Student: A tryptophan sits on a helix in this site, on a DUF4258 domain-containing protein from unclassified Bacteroidota. The target sequence is: MKTTRYFEEERPVKHPEVSREQAAWVAQHFEHQRVQSCGRIRRWAFVEELDHYVRVILLSDGETLHNAFVDSNPEPLR

The starting antibody Fv, numbered sequentially along each chain, is: VH: QVQLVESGGGVVQPGRSLRLSCAASGFTFSDHLMHWIRQSPGKGLEWVAIIQPNTDVTYYADSVKGRFTISRDNSKNTLYLQMNSLRAEDTAVYYCAKSPPLGKRSYGGMDVWGQGTTVTVSS VL: DIQMTQSPSTLSTSVGDRVTITCRASQSVASFLAWYQQKPGKAPKLLIYKASTLQSGVPSRFSGSGSGTEFTLTISSLQPDDFATYYCQQIVHGFTFGQGTKLEIK

In silico complex, binder last:
Amino acid sequence: MKTTRYFEEERPVKHPEVSREQAAWVAQHFEHQRVQSCGRIRRWAFVEELDHYVRVILLSDGETLHNAFVDSNPEPLR
Amino acid sequence: QVQLVESGGGVVQPGRSLRLSCAASGFTFSDHLMHWIRQSPGKGLEWVAIIQPNTDVTYYADSVKGRFTISRDNSKNTLYLQMNSLRAEDTAVYYCAKSPPLGKRSYGGMDVWGQGTTVTVSS
Amino acid sequence: DIQMTQSPSTLSTSVGDRVTITCRASQSVASFLAWYQQKPGKAPKLLIYKASTLQSGVPSRFSGSGSGTEFTLTISSLQPDDFATYYCQQIVHGFTFGQGTKLEIK
């Protein structure tokens, strides 16, 4: 899985609760996805080890992780 | 009674195409992540491709990207692998497999496999 | 890519023995690891997922442990039905299998 500089350098400080491994897993095992107006892709899956949904943000290529964090109040994405 | 049955294997020349099918029964096919995996004496088990149940999102191993296409037809409970530009190194037994359904809190790996179909690419 | 290396490649063993098979990842896969058993002419069968959770119907003599980069599959008292090849698989990104460990009778 490709990653941005933000994902490697800033994300772990801002969102230490989600590991790189969990973020990569969510990106490939997601339950839902939504494309943002900027072309970035949001994906969600439940991570058992965290007992929470995790949101990952990918670049528009669908292959590059940019961000990941616990989504304590996941939106109903229809 | 969960069952996956592959078909469409055979002997083909390099550069030719082949389409594999995987017939599914005994579960709600449309709810499951589906995979193709191959096995050869030289390379062992190699994951090939995955397709998501609710989107057109697919991922491929680098060795097949651009040559192989995974697809599904939920009305026929059938998974497909279109294999183009076949090479000798694509010679293998090809398995389809499922993961547990979406909405499970954990994916438990590939919990059901077919018995495989053999593809031989003669040089 | 995450490389998965199993050891040993072949293990000669006897009924009743305690067997340990090791799987090592080139980078952390957390607990996103599965173990499979394969007999000649058959498809692989899932034994363990999430590193240590037994799949339904798998005998309790099988157990898995580890996280991160090093994992073990243990068979506490080997039975005749357990002579097979065993594979680990990471499911973090890609879906890389180990090269296999063959258990042989001796």
């Amino acid at each position: 899985m490709k990653t941005t500089r933000y994902f490697e350098e800033e994300r772990p400080v801002k969102h230490p609760e989600v590991s790189r491994e969990q973020a990569a897993w969510v990106a490939q095992h997601f339950e839902h996805q939504r494309v943002q107006s900027c072309g970035r892709i949001r994906r969600w899956a439940f991570v058992e080890e965290l007992d929470h949904y995790v949101r990952v943000i990918l670049l528009s290529d669908g292959e590059t992780l940019h961000n990941a964090f616990v989504d304590s109040n996941p939106e109903p994405l229809r | 009674q969960v069952q996956l049955v592959e078909s469409g294997g055979g002997v083909v020349q390099p550069g030719r195409s082949l389409r594999l099918s995987c017939a599914a029964s005994g579960f709600t096919f449309s709810d499951h992540l589906m995979h193709w995996i191959r096995q050869s004496p030289g390379k062992g088990l190699e994951w090939v491709a995955i397709i998501q149940p609710n989107t057109d999102v697919t991922y491929y191993a680098d060795s097949v990207k651009g040559r192989f296409t995974i697809s599904r037809d939920n009305s026929k409970n059938t998974l497909y692998l279109q294999m183009n530009s076949l090479r000798a190194e694509d010679t293998a037994v090809y398995y389809c497999a499922k993961s547990p359904p979406l909405g499970k809190r954990s994916y438990g790996g590939m919990d059901v496999w077919g018995q495989g179909t053999t593809v031989t690419v003669s040089s | 890519d995450i490389q998965m290396t199993q050891s040993p490649s072949t293990l000669s063993t006897s009924v009743g023995d305690r067997v340990t098979i090791t799987c090592r990842a080139s980078q952390s896969v957390a607990s996103f690891l599965a173990w499979y058993q394969q007999k000649p002419g058959k498809a692989p069968k899932l034994l363990i997922y999430k590193a240590s959770t037994l799949q339904s119907g798998v005998p309790s003599r099988f157990s898995g442990s580890g996280s991160g980069t090093e994992f073990t599959l243990t068979i506490s008292s080997l039975q005749p039905d357990d002579f097979a090849t065993y594979y680990c698989q990471q499911i973090v990104h890609g879906f890389t299998f180990g090269q296999g460990t063959k258990l042989e009778i001796k």

How do they meet?

Tutor: All structures and outcomes here are computed rather than measured, with binding judged by scoring predicted interfaces. That tryptophan, target Trp25, touches light-chain Phe32 and heavy-chain Tyr107. The light chain also reaches target Glu21, Gln28 and His29, while the heavy chain covers target Phe30 in the adjoining loop.

Student: What happens with arginine in place of heavy-chain Asn54 and phenylalanine in place of light-chain Val92?

Tutor: The asparagine grazes target Glu31, and the valine rests against target Glu21. This design is far inferior to the start by the score. No reliable pose emerges, so contacts cannot explain the loss.

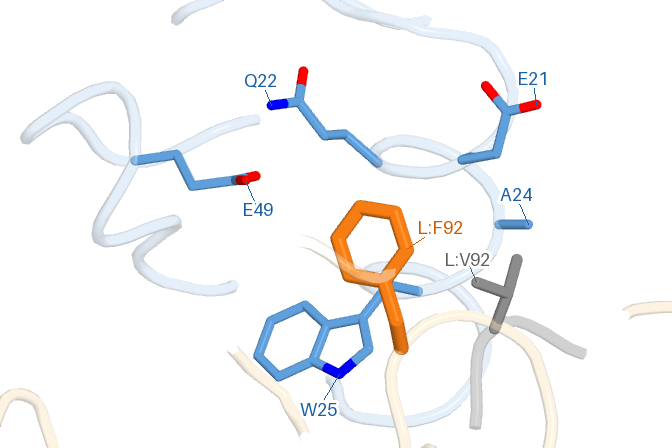
Phenylalanine in place of light-chain Val92, with the old side chain gray, the new one orange, and target residues including Glu21 and Trp25 blue. Throughout, dashed lines are the polar contacts of just the one model drawn; some don't hold up in repeat predictions, and the text doesn't count them.

Student: And tyrosine in place of light-chain Val92, with serine in place of light-chain Phe95?

Tutor: These CDR-L3 residues touch target Glu21 and His29, respectively. By the score the result is far inferior, again without a dependable pose, and the start remains the incumbent. Both designs put a ring at light-chain position 92, which may lack room, though neither isolates that mutation.

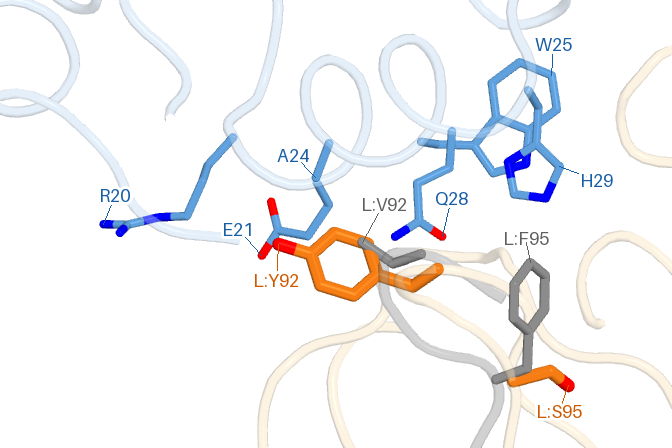
Tyrosine in place of light-chain Val92 and serine in place of light-chain Phe95, with target Glu21, Trp25 and His29.

Student: What about arginine in place of heavy-chain Lys104 and tyrosine in place of light-chain Phe32?

Tutor: The lysine, in CDR-H3, brushes target Glu31; the phenylalanine, in CDR-L1, lies against target Gln22 and Trp25. Far superior by the score, this becomes the incumbent. Arginine meets target Phe46 and forms a salt bridge with target Asp51, while tyrosine keeps the ring's contacts. Arginine's flat, charged tip plausibly suits those aromatic and acidic neighbours, but either mutation could supply the gain.

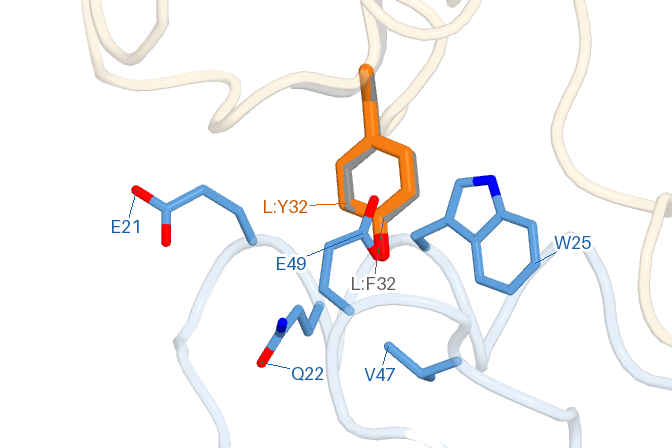
Tyrosine in place of light-chain Phe32, beside target Glu21, Gln22 and Trp25.

Student: How does tyrosine in place of light-chain Phe95 fare?

Tutor: The phenylalanine leans on target His29. The design is superior by the score, and the mutation is carried forward. Tyrosine preserves that packing and adds a hydrogen bond to the histidine, the likely source of the improvement.

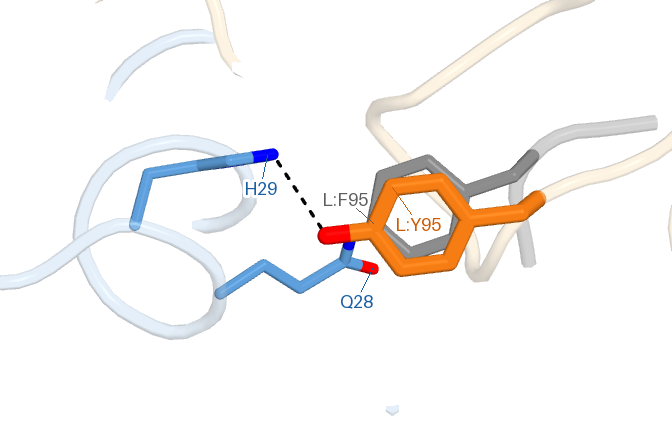
Tyrosine in place of light-chain Phe95, beside target Gln28 and His29.

Student: Suppose we have isoleucine in place of heavy-chain Leu33 and methionine in place of heavy-chain Val57?

Tutor: The leucine skims target Gln28 and His29, and the valine, in CDR-H2, sits against target Phe30. This is inferior to the incumbent by the score. The new isoleucine and light-chain Ile91 both pack against target His29, and methionine still meets target Phe30, so the contacts leave the decline unexplained.

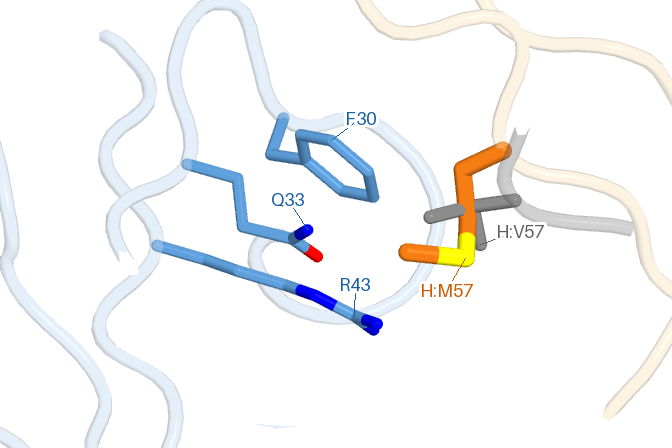
Methionine in place of heavy-chain Val57, with target Phe30, Gln33 and Arg43.

Student: What of phenylalanine in place of heavy-chain Ser106 and arginine in place of heavy-chain Tyr107?

Tutor: The serine hardly reaches target Trp25; the tyrosine makes a backbone hydrogen bond to it and touches target Glu48. The score is about level, so the incumbent stays. Phenylalanine settles against target Trp25 and His29, while arginine finds no lasting partner. A gain and a loss may cancel.

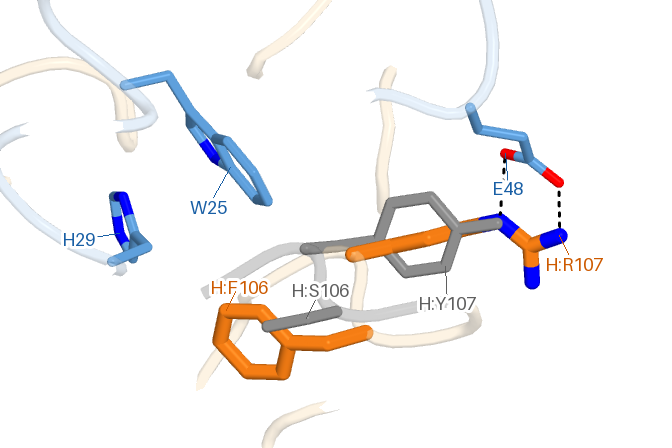
Phenylalanine in place of heavy-chain Ser106 and arginine in place of heavy-chain Tyr107, with target Trp25, His29 and Glu48.

Student: And threonine in place of heavy-chain Val57, with isoleucine in place of heavy-chain Ser106?

Tutor: The valine packs against target Phe30, and the serine grazes target Trp25. The pair proves far inferior by the score. Threonine only brushes target Phe30, Gln33 and Arg43, and isoleucine adds no firm contact. Trading valine's methyl for a hydroxyl may spoil a hydrophobic contact, although the isoleucine could share the blame.

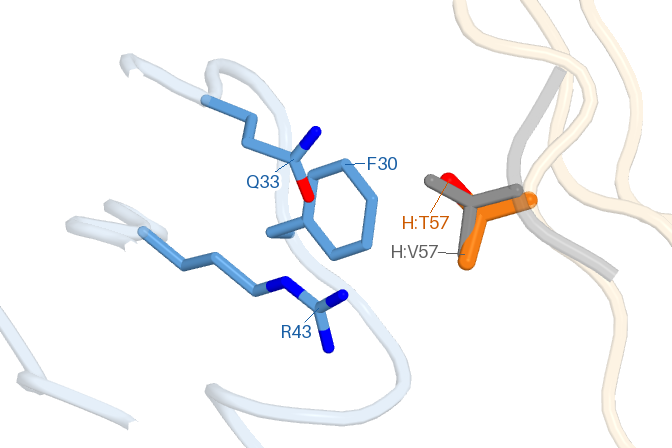
Threonine in place of heavy-chain Val57, with target Phe30, Gln33 and Arg43.

Student: What follows from glutamine in place of heavy-chain Tyr59 and leucine in place of light-chain Gly94?

Tutor: The tyrosine hydrogen-bonds to target Arg43 and the backbone of target Gly62; the glycine's backbone bonds to target Gln28. This design is superior by the score and takes over as incumbent. Glutamine merely skims target Gln28, while leucine keeps the backbone bond. Light-chain Ile91 gains packing against target Trp25, and light-chain Val92 leaves target Ala24. Perhaps CDR-L3 reseats favorably enough to outweigh the lost hydrogen bonds, but the credit cannot be divided.

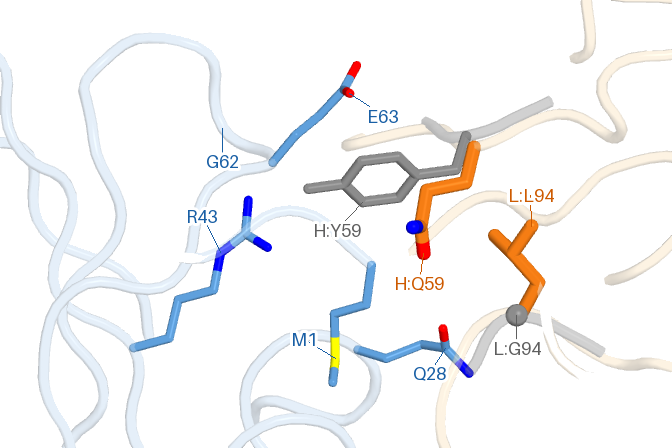
Glutamine in place of heavy-chain Tyr59 and leucine in place of light-chain Gly94, with target Gln28, Arg43 and Gly62.

Student: How about asparagine in place of heavy-chain Val57 and leucine in place of heavy-chain Gln59?

Tutor: The valine contacts target Phe30, and the glutamine just reaches target Gln28. By the score, this one is inferior. Asparagine still meets target Phe30, and leucine packs against target Gln28. A polar amide may suit the aromatic ring less well, though its effect is not isolated.

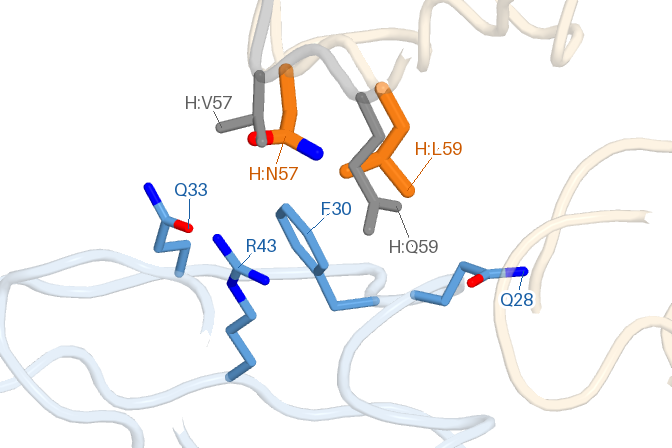
Asparagine in place of heavy-chain Val57 and leucine in place of heavy-chain Gln59, with target Gln28 and Phe30.

Student: What does arginine in place of light-chain Ser28 do?

Tutor: The serine touches and hydrogen-bonds to target Glu21. The design roughly ties by the score and is not kept. Arginine forms a salt bridge with that glutamate, but light-chain Ala30 and Tyr32 lose their packing against it, possibly offsetting the attraction.

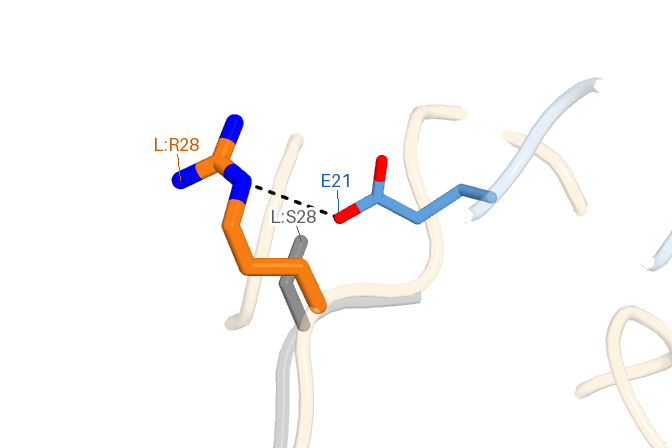
Arginine in place of light-chain Ser28, beside target Glu21.

Student: And isoleucine in place of heavy-chain Val57, with tryptophan in place of light-chain Gln27?

Tutor: The valine rests on target Phe30; the glutamine brushes target Arg20. The combination comes out inferior by the score. Isoleucine retains the valine's contact, tryptophan lies against target Arg20, and heavy-chain Tyr107 picks up target Glu48. These contacts do not account for the drop.

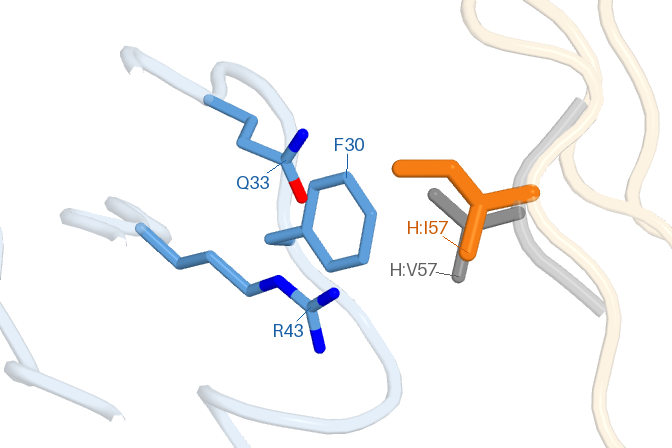
Isoleucine in place of heavy-chain Val57, with target Phe30, Gln33 and Arg43.

Student: What about tryptophan in place of light-chain Ser28 and asparagine in place of light-chain Tyr32?

Tutor: The serine bonds to target Glu21, and the tyrosine spans target Glu21, Gln22 and Trp25. The score marks this design as far inferior. Tryptophan packs against the glutamate and asparagine hydrogen-bonds to it, but the tyrosine's broad coverage disappears. Light-chain Ile91 loses target Trp25 and Gln28, and heavy-chain Leu102 loses target Phe30, despite new contacts elsewhere. Removing the ring probably unsettles the interface, though the added tryptophan may contribute.

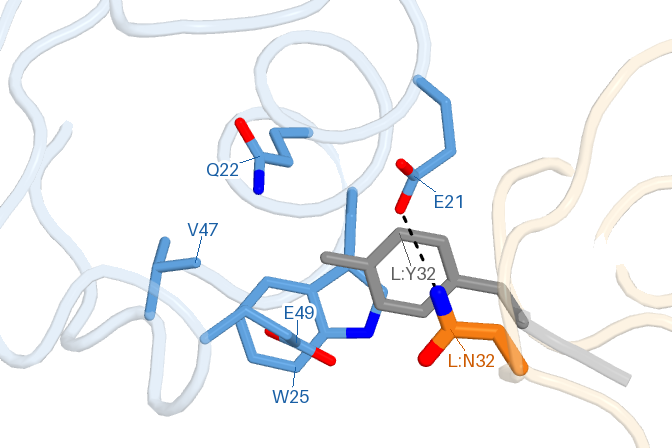
Asparagine in place of light-chain Tyr32, with target Glu21, Gln22 and Trp25.

Student: How does alanine in place of light-chain Ser28 compare?

Tutor: The serine offers target Glu21 both packing and a hydrogen bond. By the score little changes, and the incumbent stands. Alanine keeps only the packing, and light-chain Tyr32 slips off the glutamate, suggesting that the hydrogen bond is dispensable.

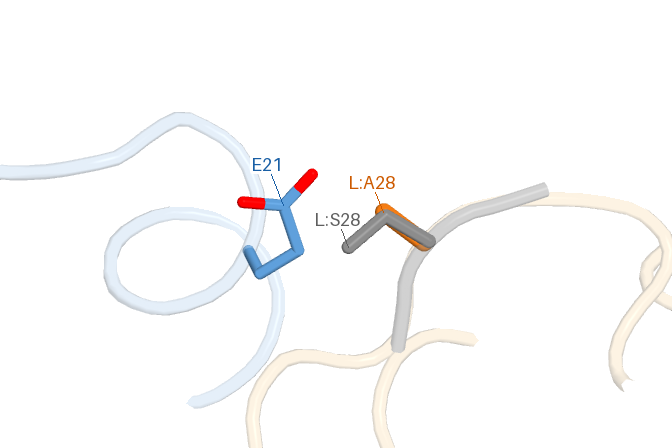
Alanine in place of light-chain Ser28, beside target Glu21.

Student: And serine in place of heavy-chain Thr55?

Tutor: The threonine touches target Phe30. The two designs are about equal by the score, so threonine stays. Serine, a methyl smaller, holds no consistent target contact, which implies that this packing contributes little.

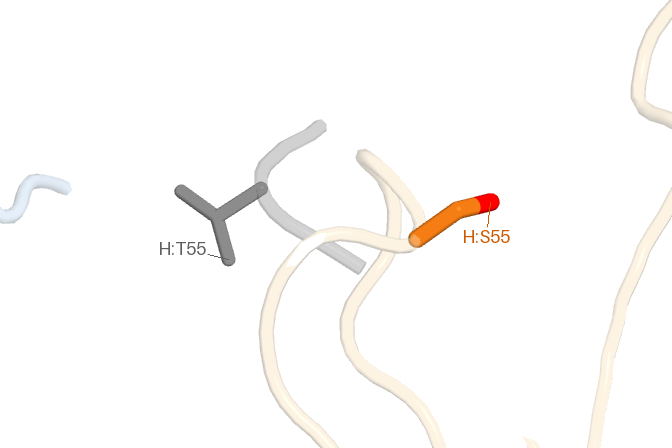
Serine in place of heavy-chain Thr55, with the old binder overlaid on the new pose and no target residue near enough to draw.

Student: What happens with glutamine in place of light-chain Leu94?

Tutor: The leucine's backbone hydrogen-bonds to target Gln28. This design is inferior by the score. Glutamine has no stable contact, light-chain Ile91 loses target Trp25 and Gln28, and light-chain Val92 shifts from target Glu21 to Ala24. Since glycine also made the backbone bond, leucine is not required for it; the side chain may instead influence how the loop sits.

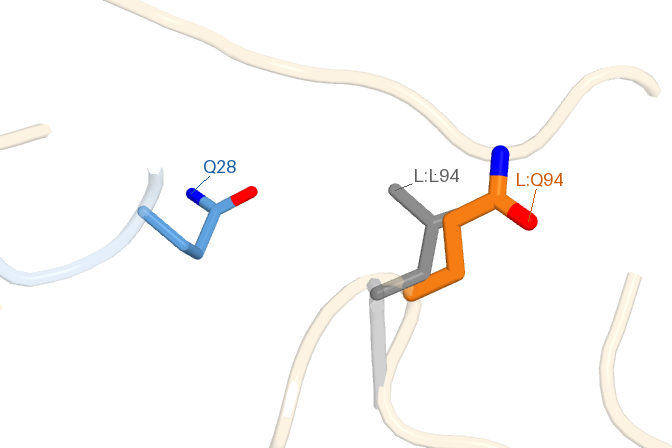
Glutamine in place of light-chain Leu94, with target Gln28.

Student: Which design is best overall?

Tutor: The incumbent carrying heavy-chain Gln59 and Arg104 with light-chain Tyr32, Leu94 and Tyr95. It is far superior to the start by the score, and its interface is confidently predicted. Its sequence is: VH: QVQLVESGGGVVQPGRSLRLSCAASGFTFSDHLMHWIRQSPGKGLEWVAIIQPNTDVTQYADSVKGRFTISRDNSKNTLYLQMNSLRAEDTAVYYCAKSPPLGRRSYGGMDVWGQGTTVTVSS VL: DIQMTQSPSTLSTSVGDRVTITCRASQSVASYLAWYQQKPGKAPKLLIYKASTLQSGVPSRFSGSGSGTEFTLTISSLQPDDFATYYCQQIVHLYTFGQGTKLEIK

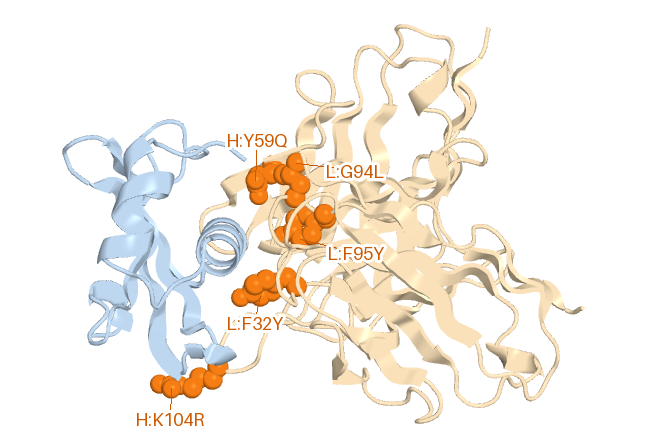
The whole final complex, with the target pale blue, the binder pale orange, and side chains that differ from the start as orange spheres.

Student: So what does this target want from a binder?

Tutor: The predictions favor an aromatic ring at light-chain position 32 against target Gln22 and Trp25, and tyrosine at light-chain position 95 to pack and hydrogen-bond with target His29. They prefer leucine to glutamine at light-chain position 94, with the CDR-L3 backbone bonding to target Gln28. Judging only from paired mutations, they also favor compact, hydrophobic heavy-chain Val57 against target Phe30, and heavy-chain Arg104 against target Phe46.

Light-chain position 28 and heavy-chain position 55 look more tolerant. With the same caution about pairs, the predictions argue against aromatic bulk at light-chain position 92, removing the ring at light-chain position 32 or 95, and larger or more polar residues at heavy-chain position 57.